# Designing a minibinder against a Gemmatimonadota SGNH esterase

The target, an SGNH hydrolase-type esterase domain-containing protein from unclassified Gemmatimonadota (possibly just one domain of it): MPDLQQRWITDTLDLKPDVMSILIGVNDFWHTLTHGYTGTVQDYEQQYTALLDDTRRALPRVQVIVLEPFVLRTGAVDARWFPEFDQRRAAAARVASHARATFVPLQSIFDQRIRTAPPAYWAADGVHPTPAGHAVIAEHWRRAAHL

The starting binder, 94 residues long: MNPDDEVEVVRVFPPVPHPFDPSRKVWRVIVEITLRGDPDRPLKILFIGEVSSPADEPVPSEEDVQSAFPDVSAVFDLEELARRVIERIRRQLQ

The two are predicted to dock like this:
């Protein structure tokens, strides 16, 4: 999140969007596992909350859409991810609720989809969606945005 | 899609290595979409997303990604867009 915090005003708020759509949280966890990035679940939640609080103050009418960070248990995703990833996922839901943002519950959406096709069909490494996975995200995003 | 709809790549962030697959990396992008269905009241949408790509490939510049956007719906498959940009760059260097 430090990269986003550093440029938030210039790269987002100054553009005065009508809608802001955000999917973040997997990359910060990634950093914790591999590069000594020490951001906790609490740091993630506090920093994300601060970004959206700043957004609400500057752009009180903006529609914020929080896309839930999600993973599927295949490829790169194994037991080492849990329970911390579930805690980060729950933190994103709390952030969305606090900011009165629209929340797209991607984890439960894909948990249903894997009943019809294996996890790798939707996200080959468990983290990054395939074209089929992106189509599901786009469909649910359009519904949430009323587009 | 309205043919007047616009896309602007606001920022492409420096990558970080993939933690479990050394052949891949992860990076973030900010994209602005302007929907012009109502020419007097365009709708501006920001997407903040993450992209995974092969570690041995460069991260495309904002300009490279910008010039390669086929339409605004490509924001939902930024990995495919990035792949196409990189392939185009590689062919131009051969």
């Amino acid at each position: 999140m430090p990269d986003l915090q550093q440029r938030w005003i210039t790269d987002t708020l100054d553009l005065k969007p009508d809608v802001m759509s955000i999917l973040i949280g997997v990359n910060d966890f990634w950093h914790t596992l591999t590069h000594g990035y020490t951001g906790t679940v609490q740091d993630y939640e506090q920093q994300y909350t601060a970004l959206l609080d700043d957004t609400r103050r500057a752009l009180p009418r903006v529609q914020v859409i929080v896309l839930e960070p999600f993973v599927l248990r295949t490829g790169a995703v194994d037991a080492r991810w849990f329970p911390e990833f579930d805690q980060r996922r729950a933190a994103a839901a709390r952030v969305a609720s606090h900011a009165r943002a629209t929340f797209v519950p991607l984890q439960s959406i894909f948990d249903q989809r894997i009943r019809t096709a294996p996890p790798a069909y939707w996200a080959a490494d468990g983290v990054h969606p395939t074209p089929a996975g992106h189509a599901v995200i786009a469909e649910h995003w359009r519904r949430a945005a009323h587009l | 899609m309205n043919p007047d709809d616009e896309v602007e790549v606001v920022r492409v962030f420096p990558p970080v290595p993939h933690p479990f697959d050394p052949s891949r990396k992860v990076w973030r992008v900010i994209v602005e979409i302007t929907l012009r269905g109502d020419p007097d009241r365009p709708l501006k949408i920001l997407f903040i997303g993450e992209v995974s790509s092969p570690a041995d490939e460069p991260v495309p510049s904002e300009e490279d990604v910008q010039s390669a956007f086929p339409d605004v719906s490509a924001v939902f498959d930024l990995e495919e867009l990035a792949r196409r940009v990189i392939e185009r760059i590689r062919r131009q260097l051969q």

In the starting complex, the binder's third strand pairs with the target strand running from Val19 to Leu23. Target Asp11, Thr12 and Leu15 lie to one side of this pairing, and His134 and Trp141 to the other. Farther along, the binder meets target Asn27, Trp81 and His128. All structures and effects on binding here are computed, reflecting how a prediction model rates the interface, and none is measured.

## The central strand and neighbouring loops

The first candidate has tryptophan in place of Phe20 and phenylalanine in place of Ile45, and it ranks lower than the parent sequence, here the starting binder. Loop residue Phe20 rests on target Leu33 and Trp81, whereas the larger tryptophan finds no lasting partner. Phe45 keeps isoleucine's contacts with target Val19 and Trp141, so the loop is the likelier cause. Both changes are dropped.

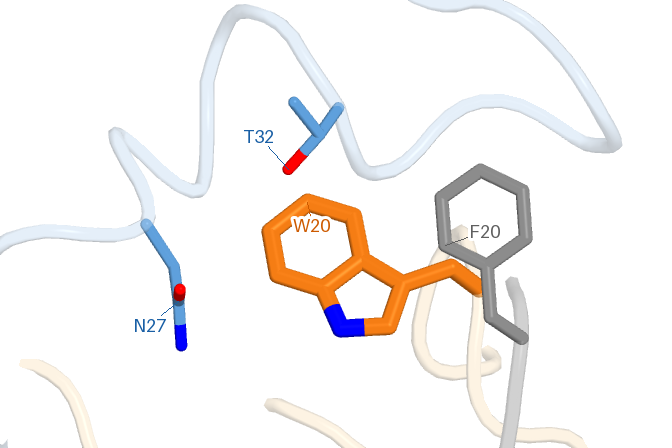
Tryptophan in place of Phe20 near target Asn27 and Thr32, with the old binder overlaid on the new pose, the old side chain gray, the new one orange and target residues blue. Throughout, dashed lines are the polar contacts of just the one model drawn; the text counts only contacts that most of the models share.

With asparagine in place of Ile48 and valine in place of Glu50, predicted affinity falls steeply. In the parent sequence, Ile48 lies against target Met20 and Ile22, while Glu50 hydrogen-bonds to the backbone of target Asn27. The candidate has no reliable placement on the target. Losing a hydrophobic anchor and a polar one together could explain this.

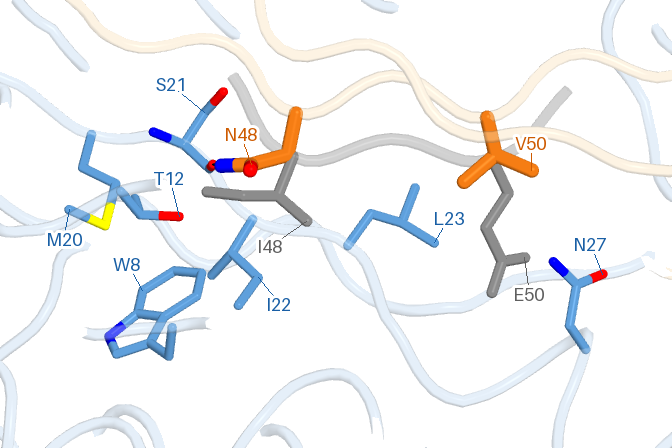
Asparagine in place of Ile48 and valine in place of Glu50, with target Trp8, Thr12, Met20 to Leu23 and Asn27.

Histidine in place of Asp77 is predicted to be neutral. Either loop residue leans on target His134, suggesting that this contact does not need a negative charge. The parent sequence stays as it is.

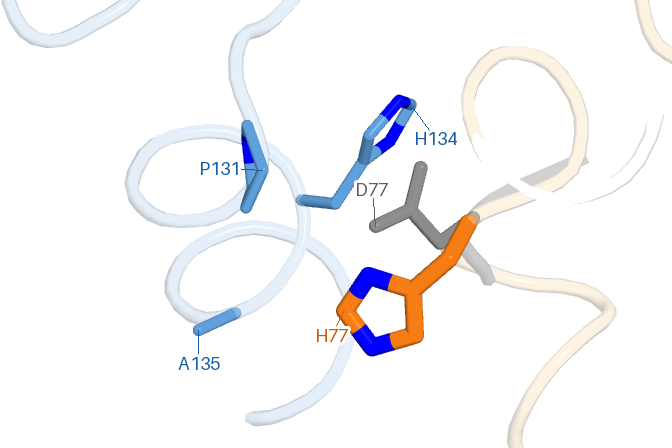
Histidine in place of Asp77, with target Pro131, His134 and Ala135.

A candidate with leucine in place of Ser52 ranks far higher and becomes the parent sequence. At this end of the third strand, serine touches target His128 and hydrogen-bonds to it. Leucine gives up the bond but offers the ring more nonpolar surface, which may suit it better. Contacts also rearrange elsewhere: binder Pro70 settles on target His134 and Ile137, while binder Phe76 loses its hold on target His134 and Ala138.

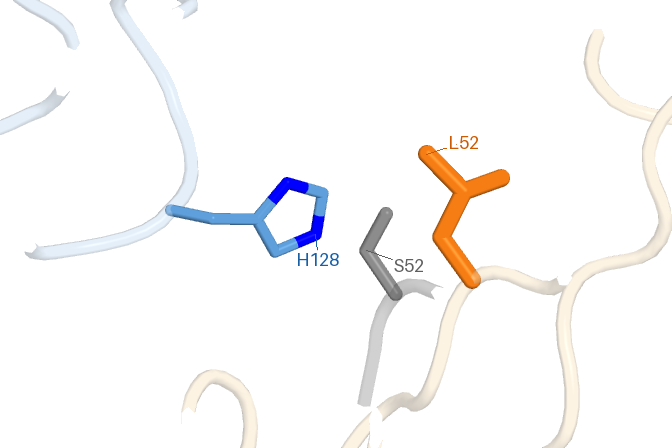
Leucine in place of Ser52, beside target His128.

Asparagine in place of Arg11, together with phenylalanine in place of Glu50, leaves predicted affinity about level and is not kept. The first strand loses its salt bridge to target Asp11, but also an unfavorable approach to target Arg7. Likewise, Phe50 forfeits the hydrogen bond to target Asn27, but removes a negative charge near target Asp28 and covers target Ile24. The pose shifts, and gains and losses may cancel.

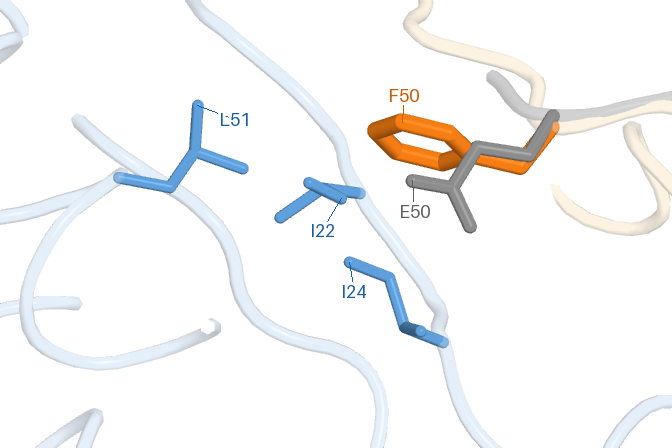
Phenylalanine in place of Glu50, with target Ile22, Ile24 and Leu51 and the old binder overlaid on the new pose.

## The helix face and the strand pairing

With glutamate in place of both Gln66 and Asp71, the binder is predicted to bind better, and this candidate becomes the parent sequence. In the first helix, position 66 loses a backbone hydrogen bond to target His134. In the second, Glu71 does what aspartate does, bonding to target Ser21 and lying against Leu67 and Trp141. Its longer reach may ease that geometry, but the contacts do not explain the gain or assign it to either change.

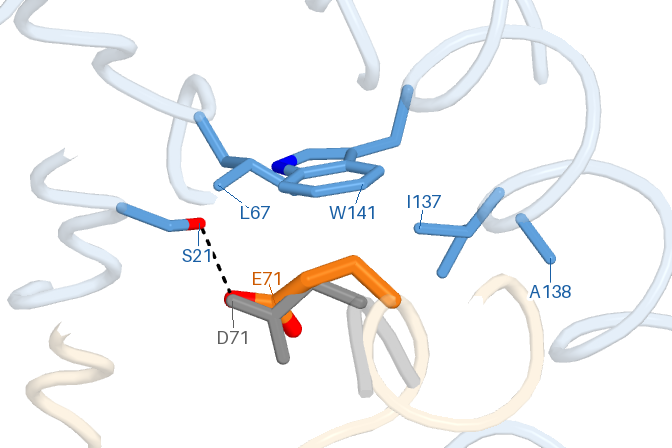
Glutamate in place of Asp71, with target Ser21, Leu67, Ile137, Ala138 and Trp141.

The next candidate carries glutamate in place of Arg24 and methionine in place of Ile48, and ranks lower. The charge reversal in the second strand removes a salt bridge to target Asp125. Met48 still reaches target Trp8 and Ile22, but loses Ile24 and the backbone hydrogen bond to Leu23. Isoleucine's branched side chain favors strand geometry and may hold the pairing better, though either change could be responsible.

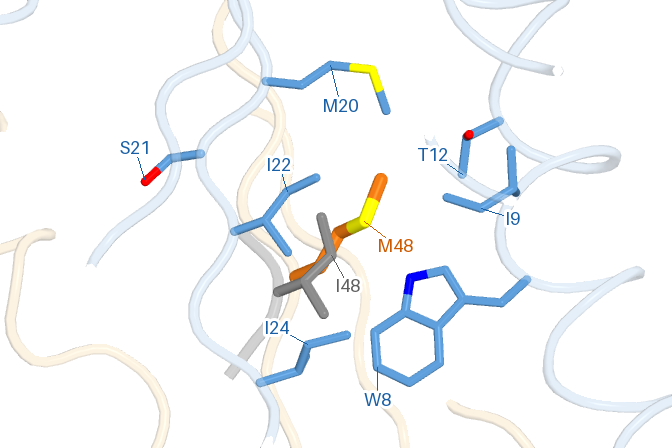
Methionine in place of Ile48, with target Trp8, Ile9, Thr12, Met20 to Ile22 and Ile24.

Glutamate in place of Lys44 is predicted to be strongly deleterious. Near the start of the third strand, lysine stretches over target Pro17 and hydrogen-bonds to the backbone of Leu15. Glutamate keeps the main-chain pairing with target Asp18 and Val19 but loses both of those contacts, and the pose shifts. A long side chain that can donate a hydrogen bond seems to matter here.

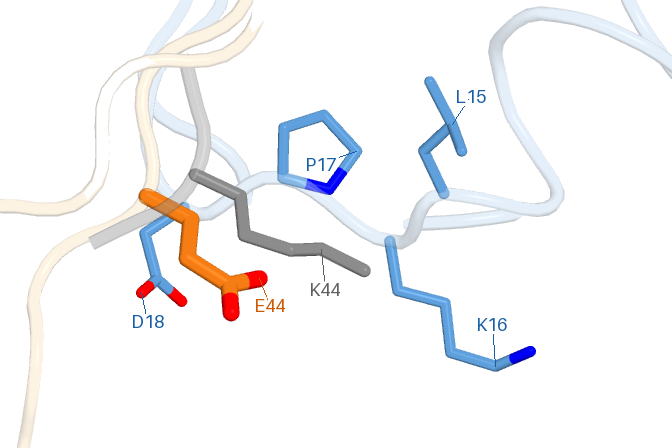
Glutamate in place of Lys44, with target Leu15, Lys16, Pro17 and Asp18.

## The loop near target Trp81 and the wider site

Predicted affinity drops sharply with tyrosine in place of both Phe20 and Phe47. By now Phe20 nestles among target Val26, Trp81, Glu84 and Phe85. Tyr20 moves to target Trp30 and Ala76, and binder His18 and Pro19 lose their usual partners too. Tyr47 stays on target Ser21 and Trp141. As with tryptophan, the loop's site may not accept a larger, more polar ring, although a cost at position 47 remains possible.

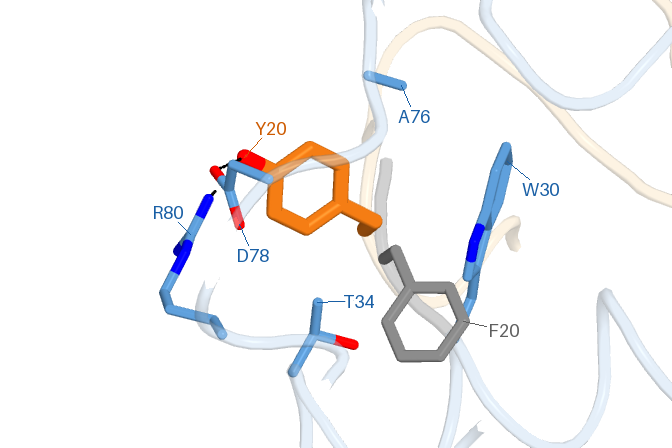
Tyrosine in place of Phe20, with target Trp30, Thr34, Ala76, Asp78 and Arg80 and the old binder overlaid on the new pose.

Leucine in place of His18, combined with glutamine in place of Ile48, is predicted to bind worse. The histidine ring sits against target Val26 and Trp81, while leucine makes no persistent contact. Polar Gln48 retains only target Trp8, losing the packing on Ile22 and Ile24 and the backbone bonds to Ser21 and Leu23. Both the loop and the strand appear to loosen.

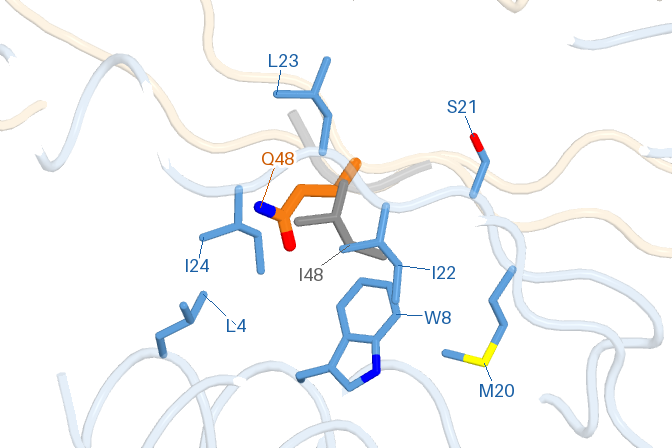
Glutamine in place of Ile48, with target Leu4, Trp8 and Met20 to Ile24.

A candidate with histidine in place of Pro17 and phenylalanine in place of Ala74 ranks lower. Binder position 17 has no stable target contact either way, though proline may stiffen the loop. Ala74, in the second helix, fits against target Ala138 and Trp141, whereas phenylalanine lies on Arg142 and Leu147. The ring may be too large for alanine's niche.

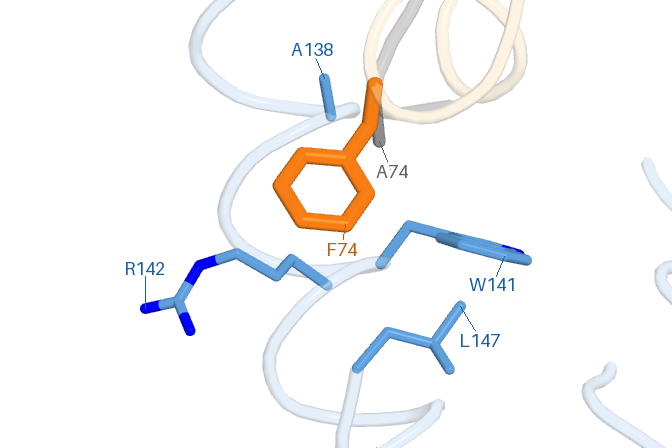
Phenylalanine in place of Ala74, with target Ala138, Trp141, Arg142 and Leu147.

Arginine in place of Glu50, with valine in place of Glu66, is predicted to bind much worse. In this parent sequence, Glu50 hydrogen-bonds to the backbone of target Gly25, Val26 and Asn27, probably by accepting from their amide groups. Arginine, a donor, only grazes target Gln5 and Asn27. Position 66 hardly meets target His134 before or after, which points to position 50. The earlier neutral result with Phe50 came in a different background, with compensating packing.

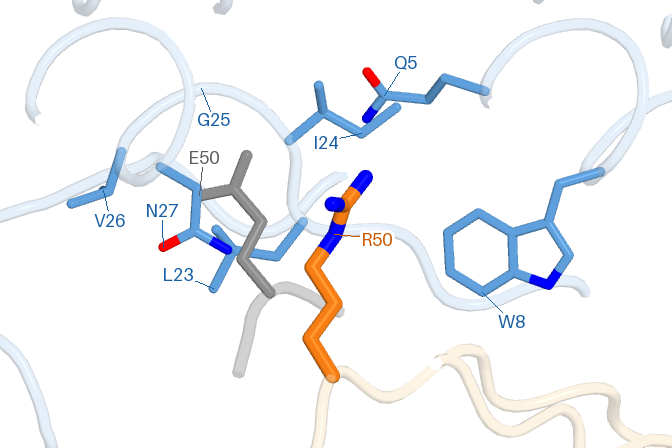
Arginine in place of Glu50, with target Gln5, Trp8 and Leu23 to Asn27.

Asparagine in place of Leu78 ranks about the same as the parent sequence and is not adopted. Both residues, in the third helix, merely brush target His134, so there seems to be little to gain or lose.

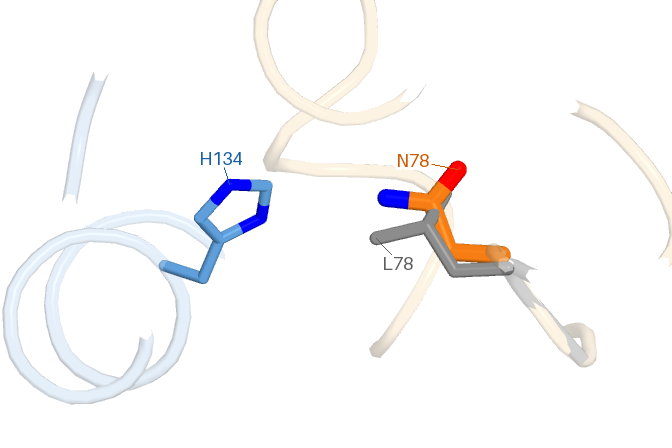
Asparagine in place of Leu78, near target His134.

## The second and third strands

With histidine in place of Lys44 and phenylalanine in place of Ile48, the candidate ranks far lower. Like glutamate, His44 misses target Pro17 and the Leu15 backbone, again suggesting that lysine's reach matters. Phe48 touches target Leu4 and Ile24 but leaves Trp8 and Ile22, and the backbone bond to Leu23 goes. The strand is apparently weakened at both positions.

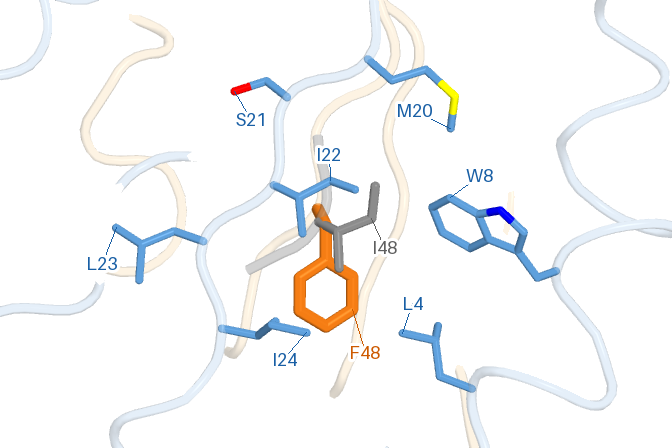
Phenylalanine in place of Ile48, with target Leu4, Trp8 and Met20 to Ile24.

Predicted affinity rises with leucine in place of Arg24 and phenylalanine in place of Glu32, and both changes are kept. Leu24 gives up the salt bridge to target Asp125 without finding another partner, so that bridge appears dispensable. Glu32 scarcely reaches target Leu15, while phenylalanine covers both Leu15 and Pro17. This added nonpolar contact is a plausible source of the gain, though neither change is tested alone.

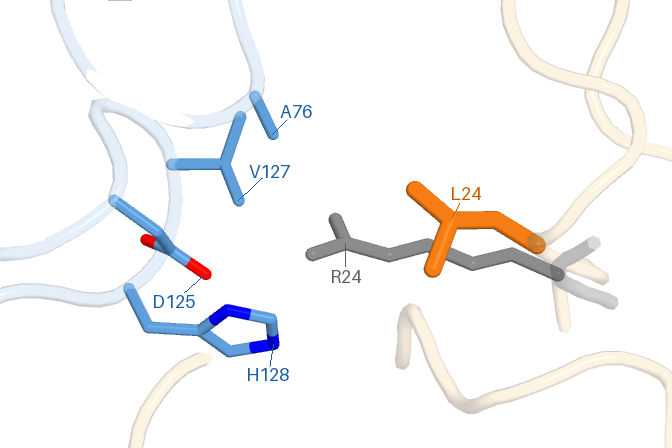
Leucine in place of Arg24, with target Ala76, Asp125, Val127 and His128.

## The whole interface

That candidate is the best overall. It carries Leu24, Phe32, Leu52, Glu66 and Glu71, ranks far higher than the starting binder, and has a confidently predicted interface.

Its sequence: MNPDDEVEVVRVFPPVPHPFDPSLKVWRVIVFITLRGDPDRPLKILFIGEVLSPADEPVPSEEDVESAFPEVSAVFDLEELARRVIERIRRQLQ

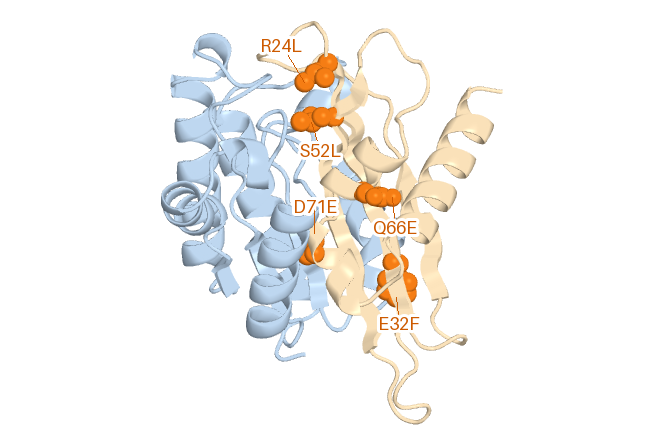
The whole final complex, with the target pale blue, the binder pale orange and side chains that differ from the start as orange spheres.

The predictions favor a binder whose third strand pairs with target Asp18 to Leu23. Along that strand, they favor a long hydrogen-bond donor, lysine, at 44 and a branched hydrophobe, isoleucine, at 48 against target Trp8, Ile22 and Ile24. Glutamate at 50 suits the backbone of target Gly25 to Asn27, and leucine at 52, the clearest single gain, sits by target Val127 and His128.

Around the strand, the favored designs keep binder His18 and Phe20 against target Trp81 and a small Ala74 against target Trp141. They also place Phe32 over target Leu15 and Pro17, and Glu71 beside target Ser21. Binder positions 77 and 78 tolerate the changes tried.

The predictions weigh against replacing Lys44 or Ile48, putting arginine at 50, and enlarging the side chains at 20 or 74. Apart from glutamate at 44, those warnings rest on paired changes and are less certain.